Researcher: How does a binder cover a surface where exposed hydrophobic side chains lie among charged residues and backbone groups that need hydrogen bonds? That is the problem posed by this patch of strands and loops on the anaerobic ribonucleoside-triphosphate reductase-activating protein.

Target sequence: MYYSSYKKYDVLNGVGLRHSLFVSGCTHYCKGCFNKRAWDFTYGEVFTEEMQDQIIKDINNSEIHIKGLSVLGGEPFDNVLELYPFIEKFKTKCVNKDLWIWSGYTFEEIVTDDLKKNLLTFADVLIDGRYMEEKRDLTLKFRGSSNQRVIDVQKTLSQNKIVLLYKESFQSF

Starting minibinder, 74 residues: SSKEAYRRYARQVLTEKLSEKIRSIAAEYGISKKDLADLLKEFKALVKAEGLPTADKINELAVKIIKKIWRIAQ

The two are predicted to dock like this:
Amino acid sequence: MYYSSYKKYDVLNGVGLRHSLFVSGCTHYCKGCFNKRAWDFTYGEVFTEEMQDQIIKDINNSEIHIKGLSVLGGEPFDNVLELYPFIEKFKTKCVNKDLWIWSGYTFEEIVTDDLKKNLLTFADVLIDGRYMEEKRDLTLKFRGSSNQRVIDVQKTLSQNKIVLLYKESFQSF
Amino acid sequence: SSKEAYRRYARQVLTEKLSEKIRSIAAEYGISKKDLADLLKEFKALVKAEGLPTADKINELAVKIIKKIWRIAQ
């Protein structure tokens, strides 16, 4: 697996202060995509075990409290075989740290694939849905277009229905 | 140009989103209303001094402010 960037102290992509991994590889080809170079599965750097261990160390040993890991990029769920062992290691070694994942797949699409579903079960929050340029709204929290959802994964799995953190039409006033 | 106007709007929205994050983190650490107001003024001044900064630069400036919050909370 390749990754396009690793961003420490990410204030943008999730709740709290986070470290963010941007994976390479995507099969969605969304119109107006913000990072078309990340469609290439070989773009950026090889995601070595050394880089994996560095991320885990940074999450546990940063100068400021890190709330968790954000995984974005291309498409994390197009990289399940290589991403799963890292996420498992992260959940084991980074106690009380949450996991946020961004996907162009919907929750409903992910859970129909056993391998994708297994990766999803580690997540606290899923931002799901393809970016749609015609529904772009810069004021949305954690997403680029209004069709996308911010899903509480654990509650959704336990209640067997979609539980949103931010409702489709609400504003956080 | 319309592209430039859009970029300026996008940076305004981003700056406000990061200001909300700074407020949220300050509340978590129990920072006084006065110290928070001073820190948010500093953040906005740093962003303004950059002209039309990248999203990564605005994020970096927000981290500088968050580090000050953490030091005050010590």

Modeller: The binder meets that patch with helices 1 and 3. All structures and effects here are computed predictions, with no binding measurements behind them. Each step mutates the template, the best binder so far, and is compared with it.

Researcher: N59, on helix 3, hydrogen-bonds to the backbone of target Y9 and V11 and rests against V11. Say we engineer in N59W. Gain, loss, or no real change?

Modeller: A predicted loss. Tryptophan spreads over target K7, Y9, D10 and V11 and keeps the bond to Y9, but both it and binder K21 lack their former bonds to V11. The added surface probably cannot repay that.

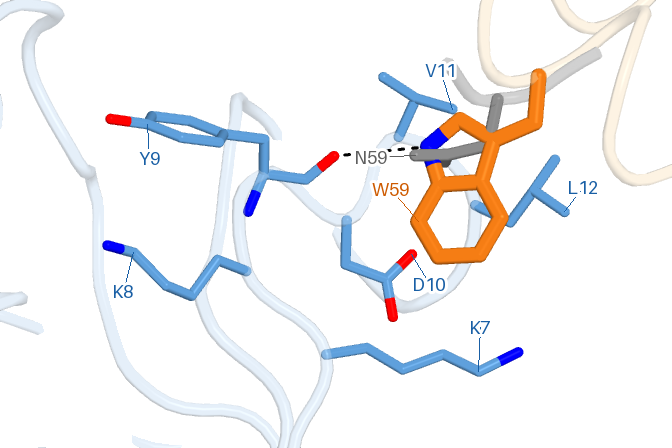
N59W near target Y9, D10 and V11, with the old side chain gray, the new one orange and target residues blue. In every panel, a dashed line is a polar contact in that particular model; the text counts only contacts that most of the models share.

Researcher: K17, on helix 1, bonds to the backbone of target L138 and L140 and touches T139. Does K17T, together with N59A at that backbone-binding asparagine, bind more tightly than the template?

Modeller: No, predicted binding is weaker. T17 has no stable contact, A59 only grazes target V11, and binder D56 loses its salt bridge to target K7. The missing backbone bonds are a likely cause, though the two mutations cannot be separated.

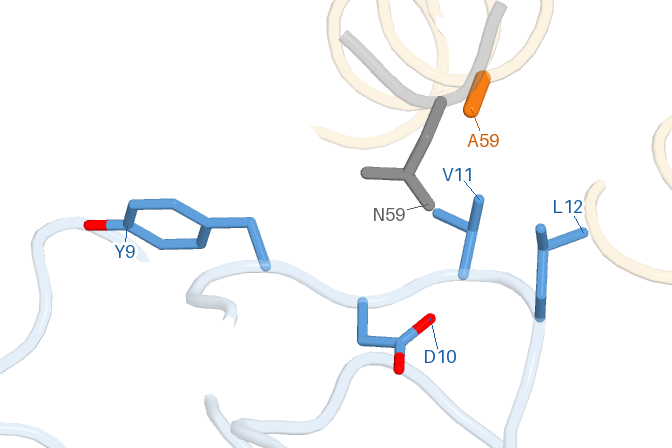
N59A beside target Y9, D10, V11 and L12.

Researcher: V63, on helix 3, sits against target Y9. Is V63T predicted to be the better binder?

Modeller: No, predicted worse. Threonine only brushes target Y9 and V11, and binder N59 loses its hold on both. Although similar in size to valine, it puts a hydroxyl where nonpolar packing seems preferred.

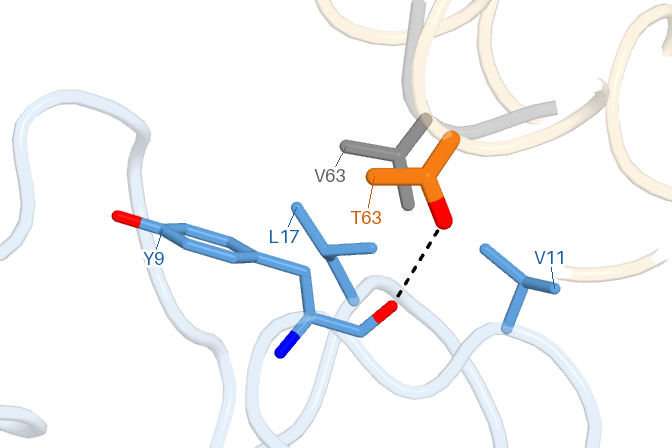
V63T with target Y9, V11 and L17.

Researcher: R71, near the end of helix 3, forms a salt bridge with target E63. Does R71H leave affinity intact?

Modeller: Yes, predicted affinity is intact. Histidine makes no lasting contact, so the bridge looks dispensable, perhaps because binder K67 also pairs with target E63. The template keeps R71.

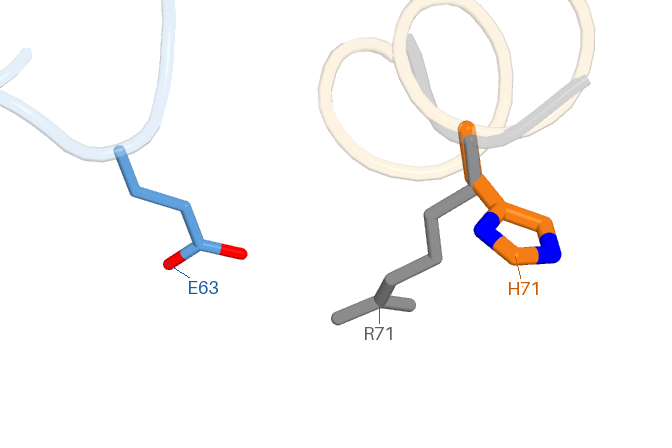
R71H next to target E63.

Researcher: K21, on helix 1, bonds to the backbone of target V11 and G14, and N59 to that of target Y9 and V11. Is the effect of K21Y plus N59F positive, negative, or null?

Modeller: Strongly negative in the prediction. Neither ring can be placed reliably, so their contacts offer no explanation. Replacing two backbone-binding side chains with bulky aromatics plausibly disrupts docking.

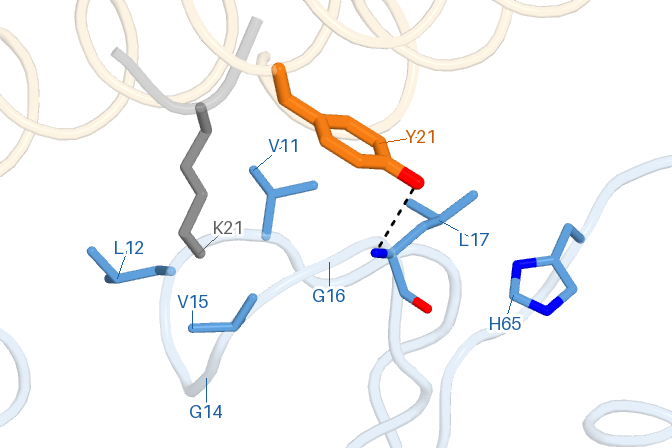
K21Y with target V11, G14, G16 and L17.

Researcher: Say we introduce K17Q alone, replacing the lysine that reaches target L138, T139 and L140. Gain, loss, or no real change?

Modeller: No real change is predicted, and K17 stays. Glutamine retains the bond to the target L138 backbone, suggesting that a neutral hydrogen-bond donor can serve here.

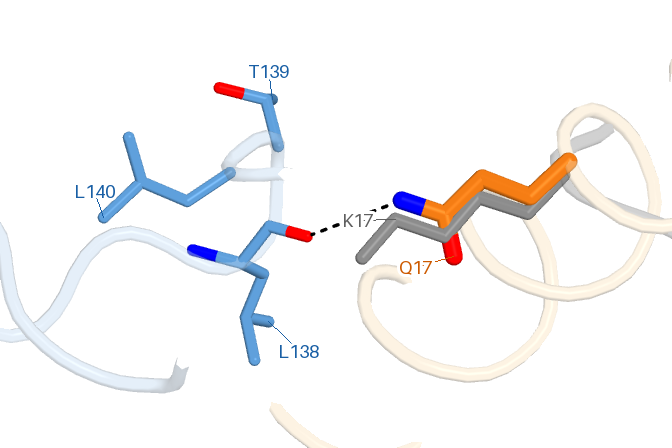
K17Q alongside target L138, T139 and L140.

Researcher: I31 lies in a binder loop without steady target contact, while V63 leans on target Y9. Does the I31V, V63A variant bind more tightly?

Modeller: No, modelled binding is weaker. V31 still makes no stable contact, and A63 only skims target Y9, V11 and L17. Poorer packing would agree with V63T, but I31V could also affect the binder's fold.

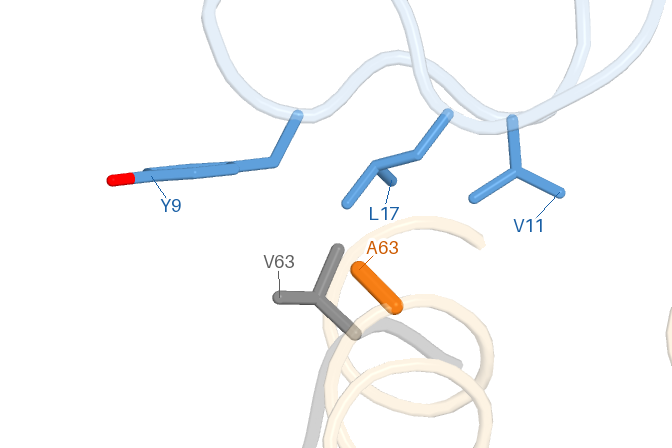
V63A near target Y9, V11 and L17.

Researcher: A10, on helix 1, just reaches target L138, and W70, on helix 3, lies against target I64. Is A10M with W70R predicted to be the better binder?

Modeller: No, predicted worse. Methionine settles against target L138, but arginine gives up I64 and hardly meets E63. The cost may come from losing the aromatic surface, enlarging position 10, or both.

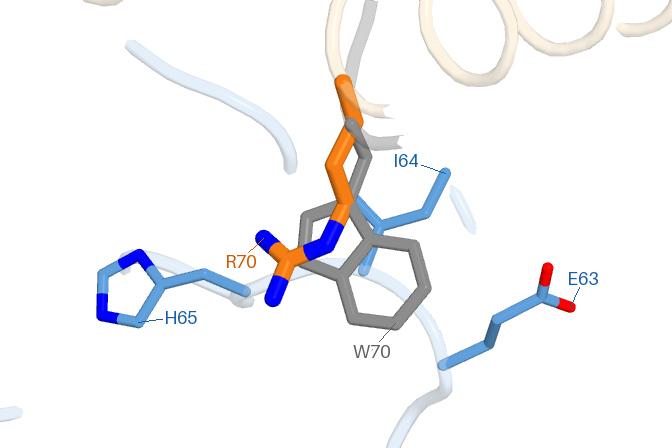
W70R beside target E63, I64 and H65.

Researcher: Does A10W alone, at that alanine on the edge of target L138, leave affinity intact?

Modeller: No, computed affinity drops. Tryptophan contacts target L138, but binder Y6 no longer packs against target R136. A large ring here may disturb its neighbour one helical turn away.

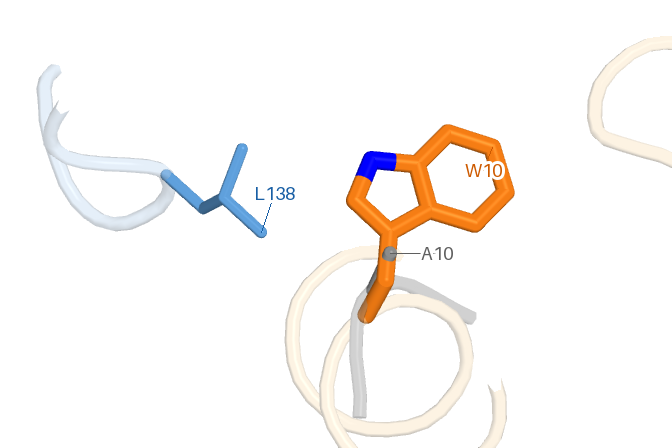
A10W with target L138.

Researcher: The binder's own Y9, on helix 1, also rests on target L138. Is the effect of Y9S positive, negative, or null?

Modeller: Negative, as modelled. Serine has no persistent contact and is probably too short to cover the leucine.

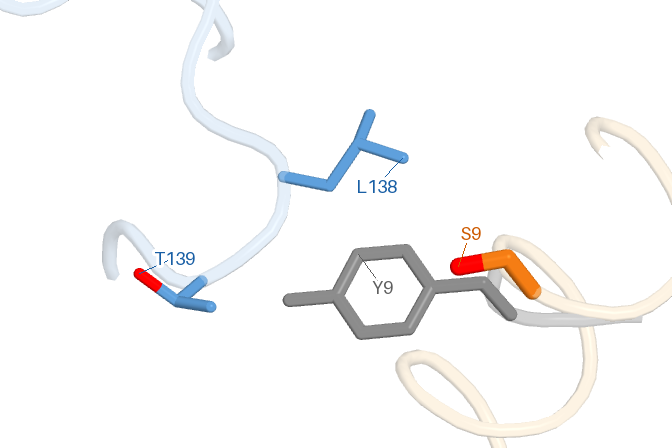
Binder Y9S near target L138 and T139.

Researcher: Say that same tyrosine over target L138 becomes asparagine, Y9N. Gain, loss, or no real change?

Modeller: A predicted loss. Asparagine also fails to engage the target. Both smaller polar replacements point to the ring's hydrophobic surface as the useful feature.

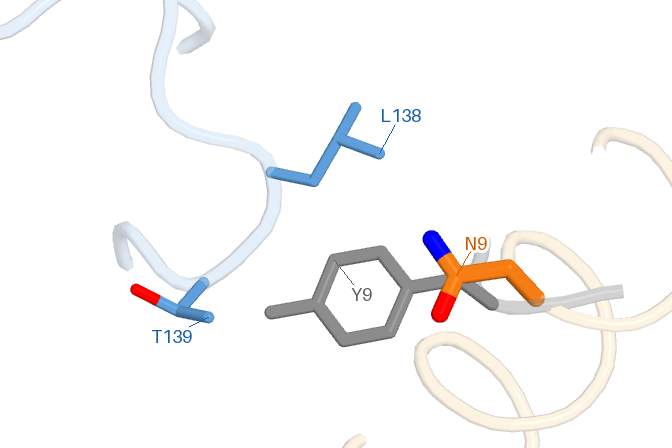
Binder Y9N near target L138 and T139.

Researcher: K67, on helix 3, forms a salt bridge with target E63 and touches I64, while A10 grazes target L138. Does A10F with K67L bind more tightly?

Modeller: No, it is expected to bind more weakly. F10 meets target L138, and L67 keeps target I64 but cannot form the bridge. Given A10W, bulk at position 10 is a suspect, though leucine's own effect is unresolved.

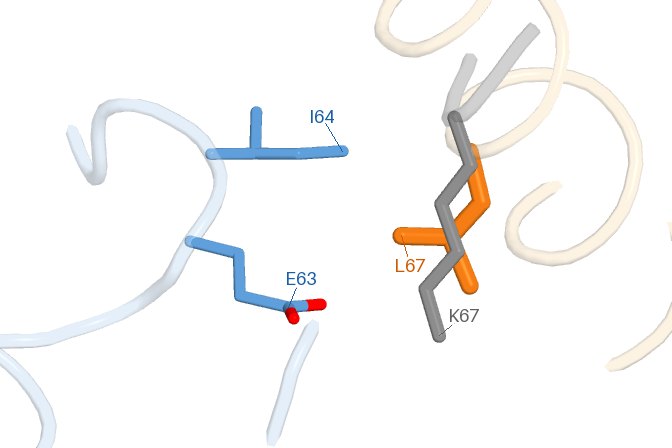
K67L beside target E63 and I64.

Researcher: Now take K67F alone, replacing the same lysine at target E63 and I64. Is it predicted to be the better binder?

Modeller: Yes, predicted far better, and it becomes the template. Phenylalanine contacts both target Y9 and I64. Spanning those two side chains with a hydrophobic ring apparently outweighs losing the salt bridge and binder I66's contacts with target V11 and L17. The leucine in the previous step does not pick up target Y9.

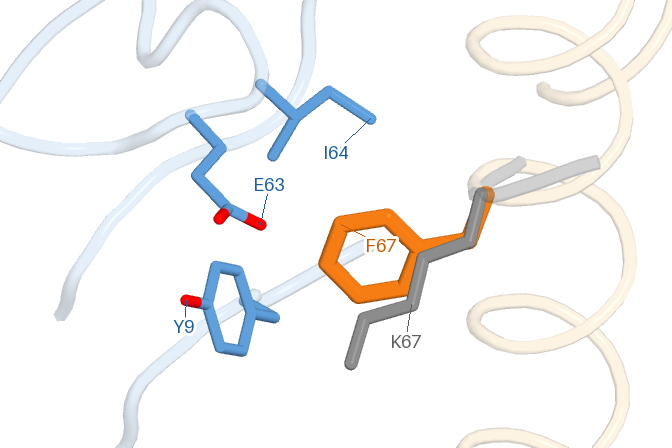
K67F with target Y9, E63 and I64.

Researcher: L18, on helix 1, touches target V11 and L12, while E60, on helix 3, has no stable partner. Does L18V with E60D leave the new template's affinity intact?

Modeller: Predicted affinity actually increases, and both mutations join K67F in the template. V18 keeps target V11 but releases L12, and D60 forms a salt bridge with target K7. Binder K21 and I25 gain packing against target G16 and L17, respectively, though binder L14 leaves target L12. The new charge pair, a resettling of helix 1, or both could be responsible.

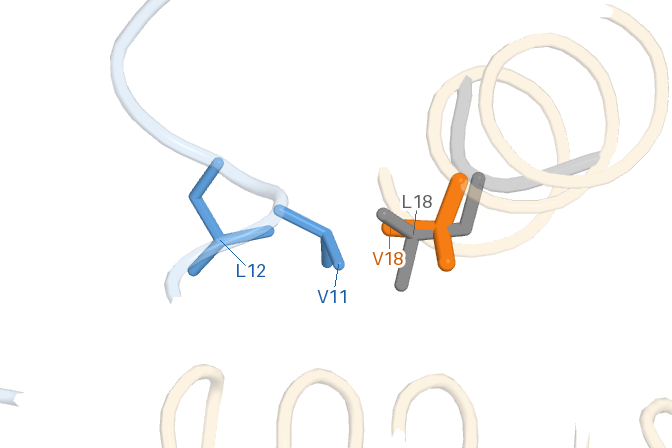
L18V next to target V11 and L12.

Researcher: E28, on helix 1, lightly touches target H65, as A62, on helix 3, does target V11. Is the effect of E28A plus A62E positive, negative, or null?

Modeller: Predicted negative, by a large margin. A28 has no steady contact, E62 presses against target V11, and binder V18 and I25 lose their packing on the target. Placing a carboxylate against valine is probably costly, although E28A may contribute.

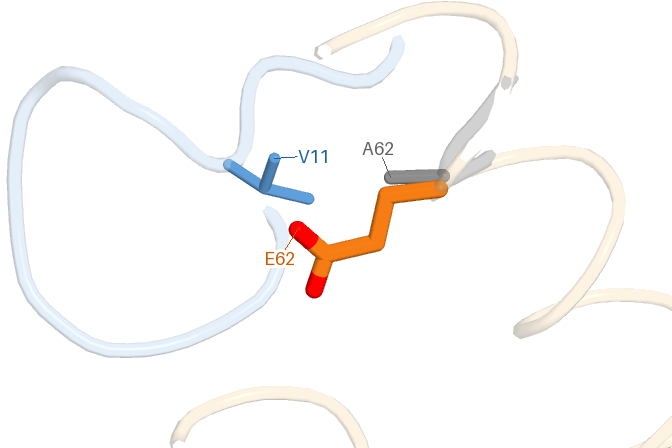
A62E beside target V11.

Researcher: Y6, on helix 1, hydrogen-bonds to target R136 and lies against R136 and L138. N59 still holds the backbone of target Y9 and V11. Say we combine Y6I and N59L. Gain, loss, or no real change?

Modeller: A large predicted loss. I6 falls out of contact, L59 scarcely reaches target V11, and binder D56 and D60 lose their bridges to target K7. Neither new side chain can hydrogen-bond, which likely loosens both helices, though each mutation's share is unknown.

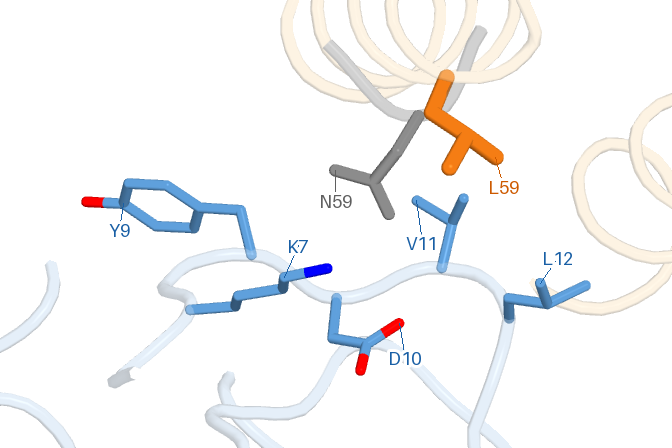
N59L with target K7, Y9, V11 and L12.

Researcher: V18 rests on target V11, and A55, on helix 3, brushes target L12. Does V18M with A55V bind more tightly than the template?

Modeller: No, predicted binding is weaker. Both new residues keep much the same contacts, so these explain little. Binder K21 loses its bond to the target G16 backbone and N59 leaves target L12, hinting that the extra bulk shifts the fit.

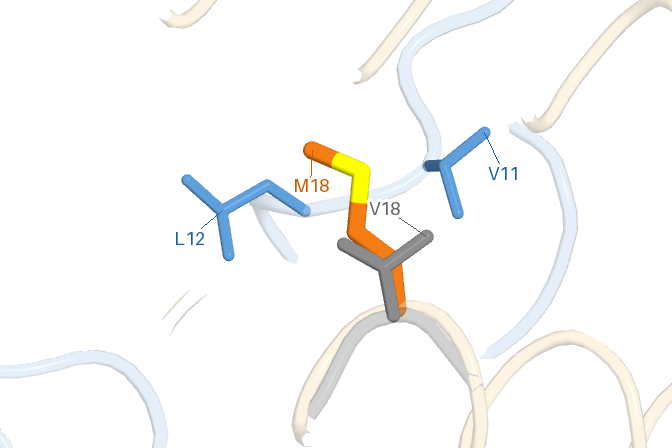
V18M near target V11 and L12.

Researcher: Which design ranks highest overall?

Modeller: The one carrying L18V, E60D and K67F. It is predicted to bind far better than the start, with a confidently modelled interface.

Its sequence: SSKEAYRRYARQVLTEKVSEKIRSIAAEYGISKKDLADLLKEFKALVKAEGLPTADKINDLAVKIIFKIWRIAQ

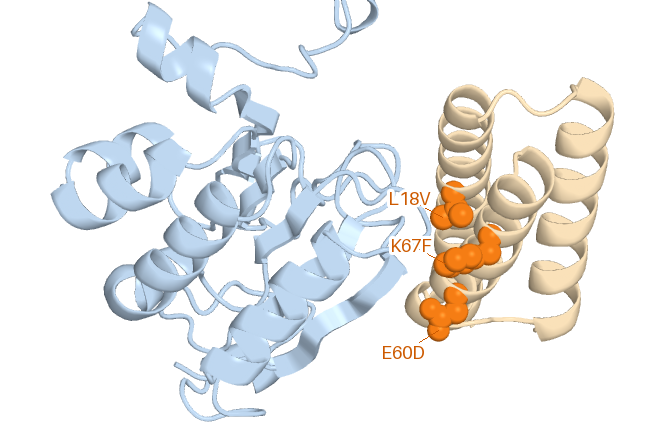
The final complex, with the target pale blue, the binder pale orange and the side chains from L18V, E60D and K67F as orange spheres.

Researcher: What does this target want from a binder?

Modeller: The predictions favor hydrophobic cover for its exposed side chains and polar partners for its backbone. The clearest gain is an aromatic ring at binder position 67, spanning target Y9 and I64, flanked by nonpolar V63 and probably helped by W70. Around target L138, they favor the binder's aromatic Y9, a small residue at 10, and a donor such as lysine or glutamine at 17.

Along the backbone around target V11, they favor compact, polar N59. Binder K21, Y6 and the pairing of V18 with D60 also appear useful, though that evidence comes only from combined mutations.

The predictions argue against bulk at binder positions 10 and 59, small polar residues at 9, a hydroxyl at 63 and, less certainly, a charge at 62. Salt bridges to target E63 appear individually expendable, and trading one for well-placed aromatic packing is favored.